# Designing an antibody Fv against a nucleocapsid protein

The target is a nucleocapsid protein, or possibly one domain of it. Its binding site is mostly helical and mixes hydrophobic side chains with charged ones, many of them acidic.

Target sequence: MSHIDRMQVELRDLTDKIVALDSFIGGSPIFPQLEFAQQELMVQQLDAMKAYQLILSARIDLAIETE

Starting Fv: VH: EVQLVQSGAEVKKPGSSVKVSCKASGGSKSIKDISWVRQAPGQGLEWMGAIISDDGGTNYAQKFQGRVTITADESTSTAYMELSSLRSEDTAVYYCARPNEYIGFLKYWGQGTLVTVSS VL: NFMLTQPHSVSESPGKTVTISCTRSSGSLGSSGVQWYQQRPGSAPTTVIYEMYIRPSGVPDRFSGSIDSSSNSASLTISGLKTEDEADYYCQSSDKGTVYLVFGGGTKLTVL

Co-folded model of the target and the binder:
């Protein structure tokens, strides 16, 4: 498995985790019952994961273009 | 800056076959992975099949199984899609596109090849 | 096998926001990824969103993707609508991994 292949698997795995957290925040009846500080940190965590997703996708594009 | 350049438009009679080529140029010239999508006039996009070397070769949509053959020639950086037993319903623009085996994503598309099937 | 259902057409005025839905008939949309393509007349499709959320380089930040797992649907949202956004839009997901692709029926966006 090439380095580019490993990055693409990483992106797919990261996207699955982003969707899971996004779905919990948006749809779980448990989320609004958490302490407000925990709710805020989970929203910040989602934002950080999406930033990671975008950067990883750009790194994949660069690696492909320089092959 | 990968570019996919397809062969020119074709007019075919019912019952014949067509073979459309797709040449990779620019960035990565590898053609080991290619997907084919068609679009009939005024209609939506329809996936036909793909060749993905690491996933054991070719995969075809059920609708086209037995009529479509997708091949690739790495020495010329060119992929081919052959559709046999043509009918008037096969009149469409045929696109090649670069798939991603991990993401299910068609990032780079060819310009399209119009195939007209008429008697 | 599954289907992706989109509205046949949507319209909205320049400067406004439009949302195009894409609902998957069976199997989880969230685990399969969602791509959105824009197609102007006479042109090949181009990607505006992939992996639910990612805008490729060159796509304006007024394009965004979202997912609603409870309704098994994805949405493309275009804010600050411009006349150049008038096009056909297709959602796409995959069946059994990433090899077998399925497209939605397409949505014609008219900007009035």

All structures and binding effects here are model predictions, not experimental findings. Binder residues are marked VH or VL, and all others belong to the target. Numbering is sequential along each chain. Each design mutates the template, meaning the best design so far.

## VH Lys107→Arg

VH Lys107, in CDR-H3, forms a salt bridge with target Asp61. Is arginine a neutral change here?

No, it is predicted to be beneficial, and this design becomes the template. The bridge persists, and VH Tyr102 gains contact with Met1. Arginine's broader charged group may pair better with the carboxylate.

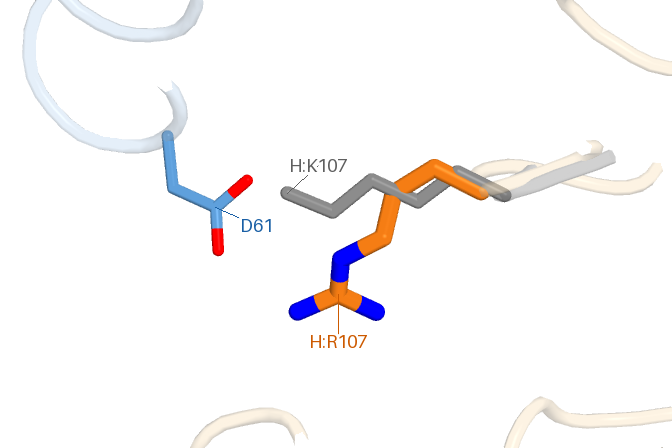
VH Lys107→Arg, with the old side chain gray, the new one orange and target Asp61 blue. Each close-up shows one of several predicted models, with close polar atoms joined by dashes; only those that persist from model to model count as bonds in the text.

## VL Met52→Tyr

VL Met52, in CDR-L2, rests against target Val19. What verdict describes the predicted effect of tyrosine on binding?

None, so the template stays. The ring reaches Thr15 as well as Val19, apparently to little benefit.

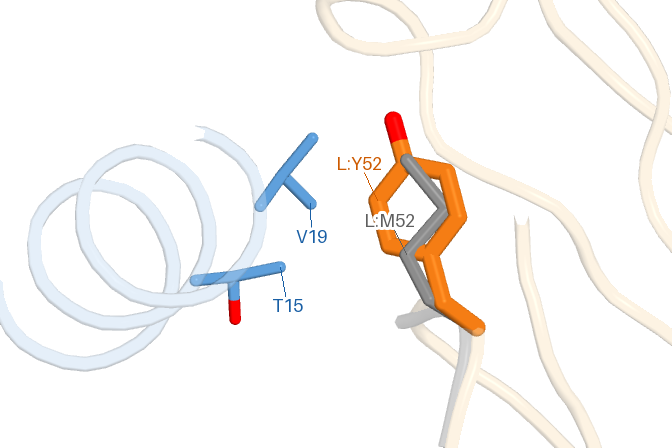
VL Met52→Tyr beside target Thr15 and Val19.

## VH Pro99→Leu and Asn100→Tyr

In CDR-H3, VH Pro99 has no lasting target contact, while VH Asn100 touches and hydrogen-bonds to Gln8. Does this pair of mutations improve binding, or is it a liability?

It greatly improves predicted binding, and both enter the template. VH Tyr100 lies against Gln8, Ile60 and Ile64 and hydrogen-bonds to Asp61, while other VH residues gain contacts with Glu65 and Glu67. VH Leu99 makes no steady contact, so a ring covering hydrophobic surface is the likelier explanation, though the mutations are not separated.

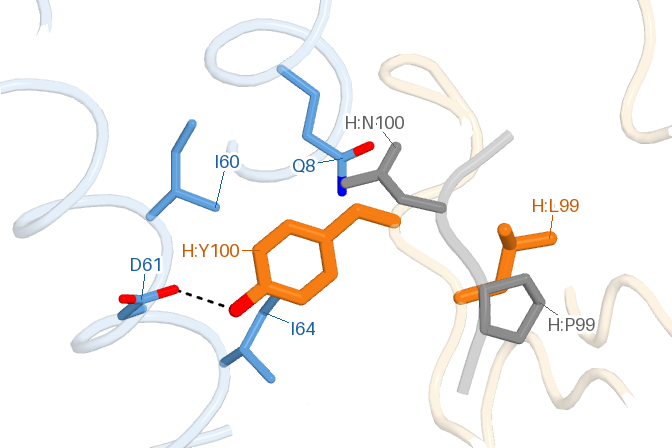
VH Pro99→Leu and Asn100→Tyr with target Gln8, Ile60, Asp61 and Ile64.

## VH Tyr102→Phe

VH Tyr102, in CDR-H3, covers target Met1, Asp5, Gln8 and Val9, with a backbone hydrogen bond to Gln8. Does removing its hydroxyl affect binding?

It doesn't appear to in the model, and the template stays. Phenylalanine keeps all these contacts, suggesting that the ring suffices.

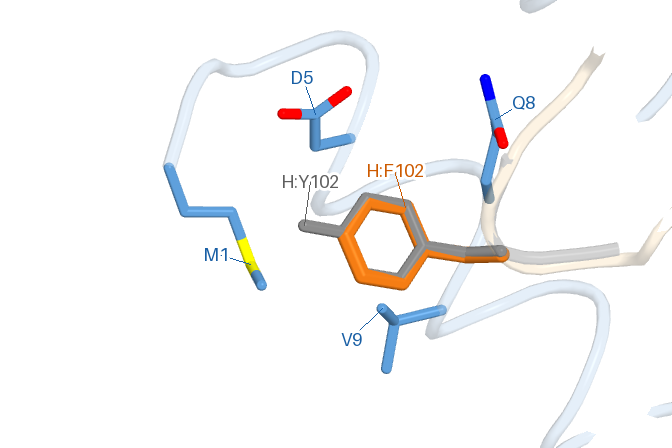
VH Tyr102→Phe with target Met1, Asp5, Gln8 and Val9.

## VH Tyr108→Met

VH Tyr108, ending CDR-H3, hydrogen-bonds to target Glu65. With methionine there, would the complex be more or less stable?

Less stable, by prediction. Methionine only grazes Ile64, and VH Tyr100 loses contact with Gln8. The missing hydrogen bond probably contributes.

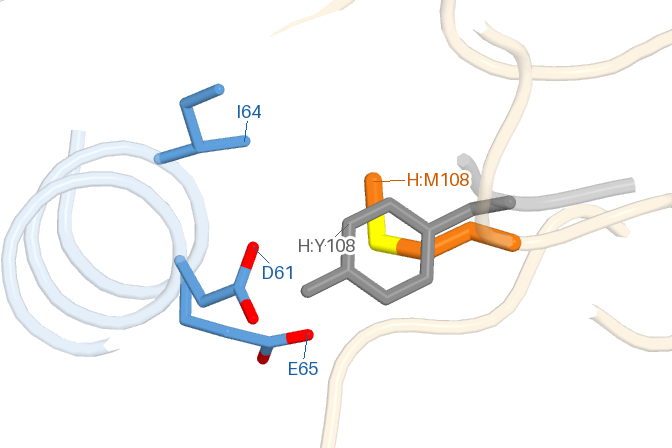
VH Tyr108→Met with target Asp61, Ile64 and Glu65.

## VH Tyr100→Phe and VL Glu51→Arg

VH Tyr100 hydrogen-bonds to target Asp61, while VL Glu51, in CDR-L2, touches Leu11 and Thr15 and forms a salt bridge with Arg12. Is this design at least as good as the template?

No, its predicted binding falls short. Both positions still pack against the target, but that hydrogen bond and bridge vanish, and VL Arg51 lies against the equally positive Arg12. Either mutation could be responsible.

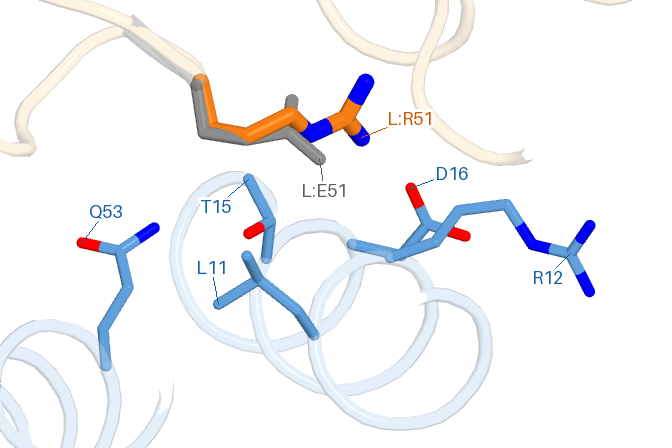
VL Glu51→Arg with target Leu11, Arg12, Thr15, Asp16 and Gln53.

## VH Arg98→Tyr, Ile103→Pro and Arg107→Leu

In CDR-H3, VH Arg98 and VH Arg107 form salt bridges with target Glu67 and Asp61 respectively, and VH Ile103 touches Leu11. Is replacing all three neutral?

No, it is predicted to be severely detrimental. The model cannot place this binder reliably, so its contacts are unknown. Removing two positive charges and constraining the loop with proline are plausible causes.

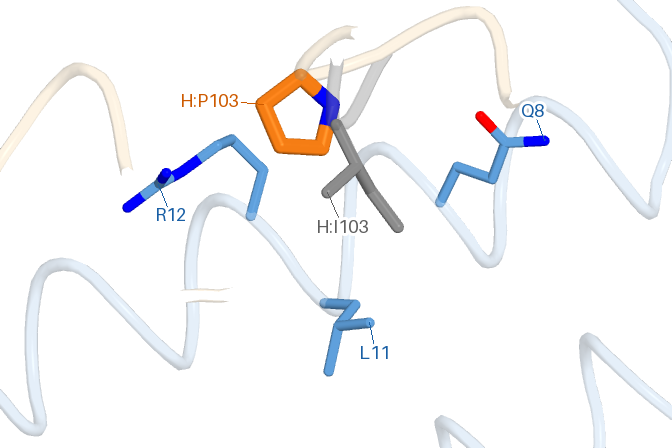
VH Ile103→Pro, overlaid on the template's pose, with target Gln8, Leu11 and Arg12.

## VH Ile103→Leu, VL Glu51→Ala and VL Tyr53→Phe

VH Ile103 touches target Leu11, and VL Glu51 pairs with Arg12. VL Tyr53, in CDR-L2, covers Ile18, Val19 and Lys50 and hydrogen-bonds to Asp22. What is the predicted consequence for binding?

Decline. VH Leu103 touches Gln8, Leu11 and Arg12, and VL Phe53 keeps the ring's packing, but the Arg12 bridge and Asp22 bond disappear, as do CDR-L1's backbone bonds to Arg12. These polar losses may explain the result.

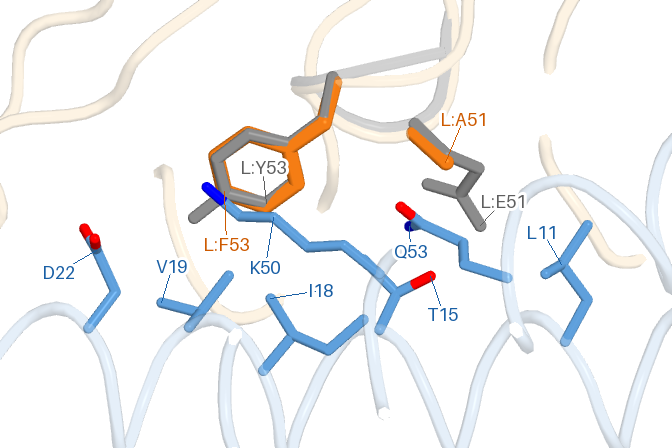
VL Tyr53→Phe and Glu51→Ala with target Leu11, Thr15, Ile18, Val19, Asp22, Lys50 and Gln53.

## VL Tyr53→Val

This mutation removes the whole ring that meets target Ile18, Val19, Asp22 and Lys50. Does it improve binding, or is it a liability?

It is a major predicted liability. Valine loses those contacts and only brushes Gln53, seemingly too short to span the patch.

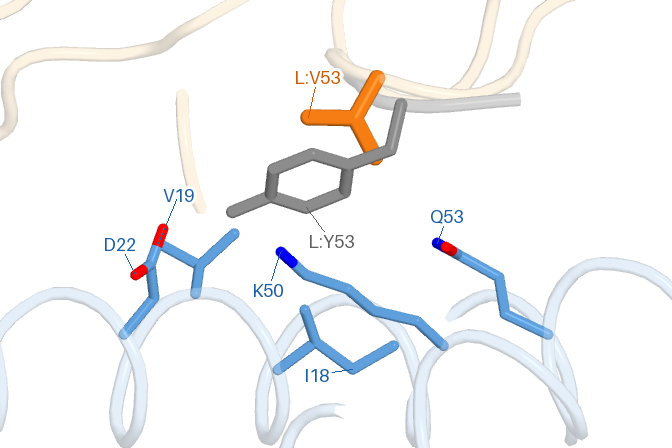
VL Tyr53→Val with target Ile18, Val19, Asp22, Lys50 and Gln53.

## VH Ser28→Ala

VH Ser28, in CDR-H1, hydrogen-bonds to target Glu65, backbone to backbone. Does alanine affect binding?

It doesn't seem to in the prediction, so the template stays. VH Ser30 loses contact with Glu67, but the backbone bond survives, presumably because it needs no serine hydroxyl.

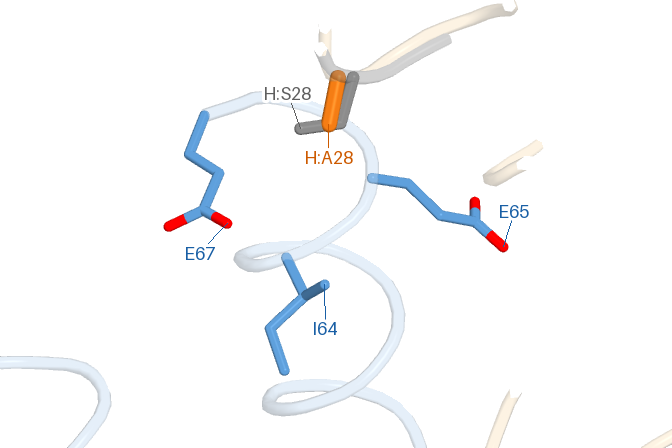
VH Ser28→Ala with target Ile64, Glu65 and Glu67.

## VH Lys32→Arg and Tyr100→Asn

VH Lys32, in CDR-H1, forms a salt bridge with target Glu67, and VH Tyr100 meets Gln8, Ile60, Asp61 and Ile64. Would these mutations make the complex more or less stable?

Far less stable, as modelled. VH Arg32 has no lasting contact, and VH Asn100 reaches only Gln8. Both losses may count.

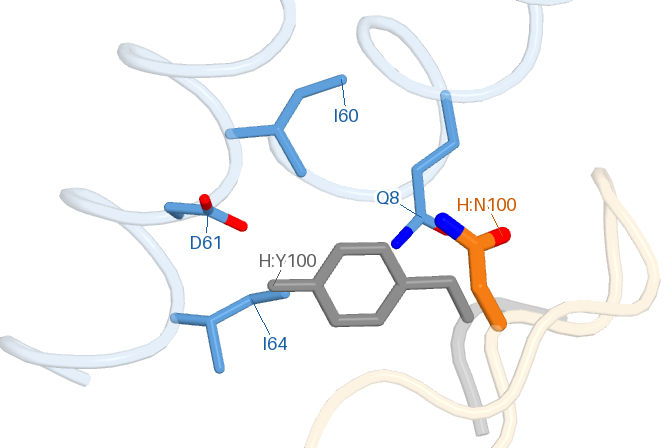
VH Tyr100→Asn with target Gln8, Ile60, Asp61 and Ile64.

## VH Tyr108→Ser and VL Arg55→Lys

VH Tyr108 hydrogen-bonds to target Glu65, while VL Arg55, in CDR-L2, just grazes Leu54. Does this design clear the bar set by the template?

No, it is expected to bind less well. VH Ser108 loses steady contact, VL Lys55 only skims Asp61, and contacts around Glu65 and Glu67 rearrange. Given the methionine result, losing tyrosine is the likelier cause.

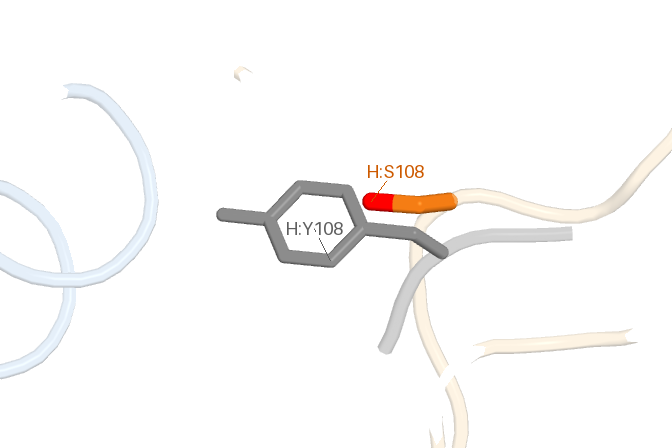
VH Tyr108→Ser, with the old binder overlaid on the new pose and no target residue near enough to draw.

## VH Lys32→Val, Tyr102→Gly and Gly104→Ile

VH Lys32 pairs with target Glu67, VH Tyr102 covers Met1, Asp5, Gln8 and Val9, and VH Gly104, in CDR-H3, has no lasting contact. Is this combination neutral?

No, the model finds it strongly detrimental. The bridge goes, VH Gly102 scarcely reaches Gln8, and VH Ile104 adds no steady contact. Losing the ring probably hurts, though any of the three could contribute.

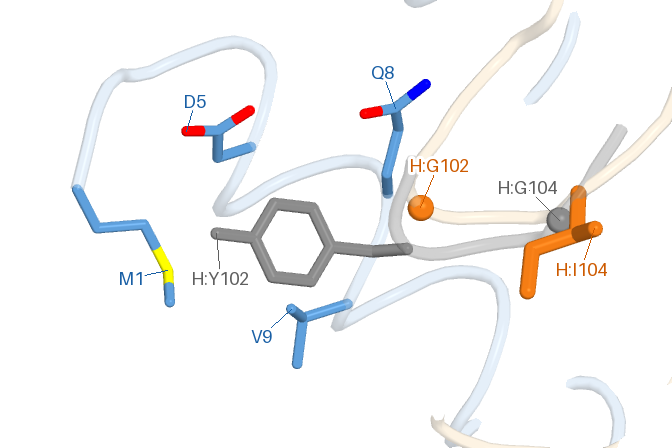
VH Tyr102→Gly and Gly104→Ile with target Met1, Asp5, Gln8 and Val9.

## VL Gly30→Asp

VL Gly30, in CDR-L1, makes a backbone hydrogen bond to target Arg12. Which verdict sums up the predicted effect of aspartate?

None, and the template stays. Aspartate keeps that bond and touches Val19, while VH Ser28 loses its bond to Glu65. Small gains and losses may cancel.

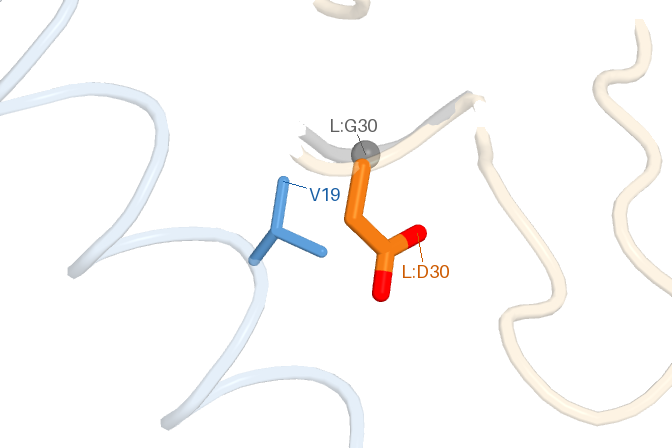
VL Gly30→Asp beside target Val19.

## VH Tyr100→Asn and Arg107→Lys

Both residues engage target Asp61, and the tyrosine also covers Gln8, Ile60 and Ile64. Is restoring the starting residues an improvement or a liability?

A large liability, by prediction. VH Lys107 keeps the salt bridge, but VH Asn100 only hydrogen-bonds to Gln8. VH Leu99 is still present, so it seems unable to sustain the earlier gains alone.

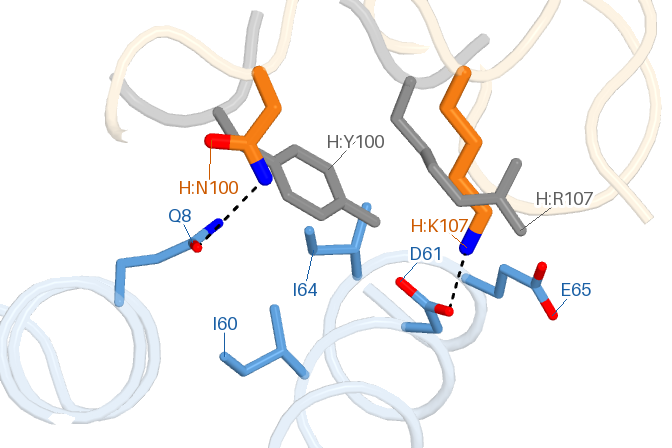
VH Tyr100→Asn and Arg107→Lys with target Gln8, Ile60, Asp61, Ile64 and Glu65.

## VH Ser28→Glu, VL Gly30→Tyr and VL Ile54→Leu

VH Ser28 and VL Gly30 make backbone bonds to target Glu65 and Arg12 respectively. VL Ile54, in CDR-L2, nestles against Leu11, Gln53 and Ser57. Do these mutations affect binding?

They seem to: predicted binding weakens. Both backbone bonds go, VL Tyr30 touches Val19, and VL Leu54 meets target Gln53 and Leu54. VH Glu28 brushes Glu65 and Glu67, where repulsion is possible, but no single cause is isolated.

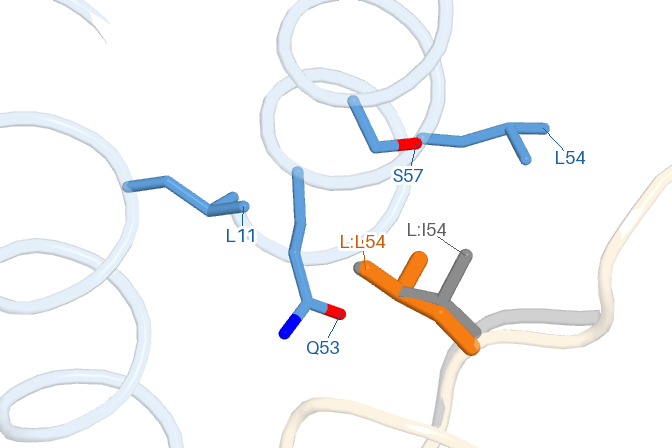
VL Ile54→Leu with target Leu11, Gln53, Leu54 and Ser57.

## VH Glu101→Lys, VL Met52→Tyr and VL Gly97→Ser

VH Glu101, in CDR-H3, makes a backbone bond to target Gln8 and sits near the similarly charged Asp5. VL Met52 touches Thr15 and Val19, and VL Gly97, in CDR-L3, has no lasting contact. Would the mutated complex be more or less stable?

More stable, as modelled, and all three mutations are kept. VH Lys101 retains the backbone bond and forms a salt bridge with Asp5, while both VL positions keep their previous contact patterns. Turning repulsion into attraction is the likeliest reason, especially as VL Met52→Tyr is neutral on an earlier template, but the lysine is never tested alone.

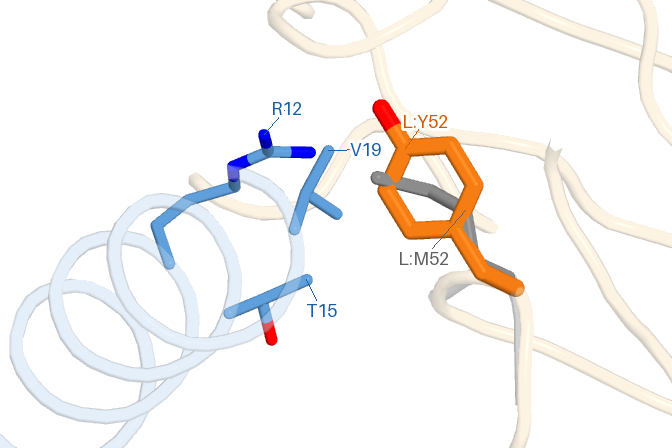
VL Met52→Tyr with target Arg12, Thr15 and Val19.

## What this target wants from a binder

That last design is the best overall, with far better predicted binding than the start. It carries VH Pro99→Leu, Asn100→Tyr, Glu101→Lys and Lys107→Arg, plus VL Met52→Tyr and Gly97→Ser.

Final Fv: VH: EVQLVQSGAEVKKPGSSVKVSCKASGGSKSIKDISWVRQAPGQGLEWMGAIISDDGGTNYAQKFQGRVTITADESTSTAYMELSSLRSEDTAVYYCARLYKYIGFLRYWGQGTLVTVSS VL: NFMLTQPHSVSESPGKTVTISCTRSSGSLGSSGVQWYQQRPGSAPTTVIYEYYIRPSGVPDRFSGSIDSSSNSASLTISGLKTEDEADYYCQSSDKSTVYLVFGGGTKLTVL

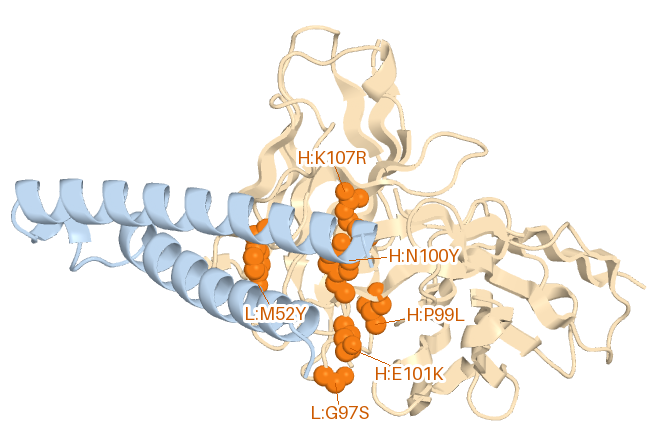
The final complex, with the target pale blue, the binder pale orange and side chains that differ from the start as orange spheres.

The predictions favor aromatic rings across the helical surface: VH Tyr100 over Ile60 and Ile64, VL Tyr53 over Ile18 and Val19, and tyrosine or phenylalanine at VH 102. Tyrosine suits VH 100, VH 108 and VL 53, where it can hydrogen-bond to Asp61, Glu65 and Asp22 respectively.

They also favor complementary charges, although most of this evidence comes from combined mutations. VH Arg107 faces Asp61, VH Lys101 faces Asp5, VH Lys32 and VH Arg98 face Glu67, and VL Glu51 faces Arg12. VH Ile103 and VL Ile54 supply hydrophobic contact with Leu11.

VH 28, VL 30 and VL 52 tolerate the single mutations tried, without predicted gain. The predictions argue against replacing the interface rings with smaller side chains, giving up salt bridges or placing like charges together.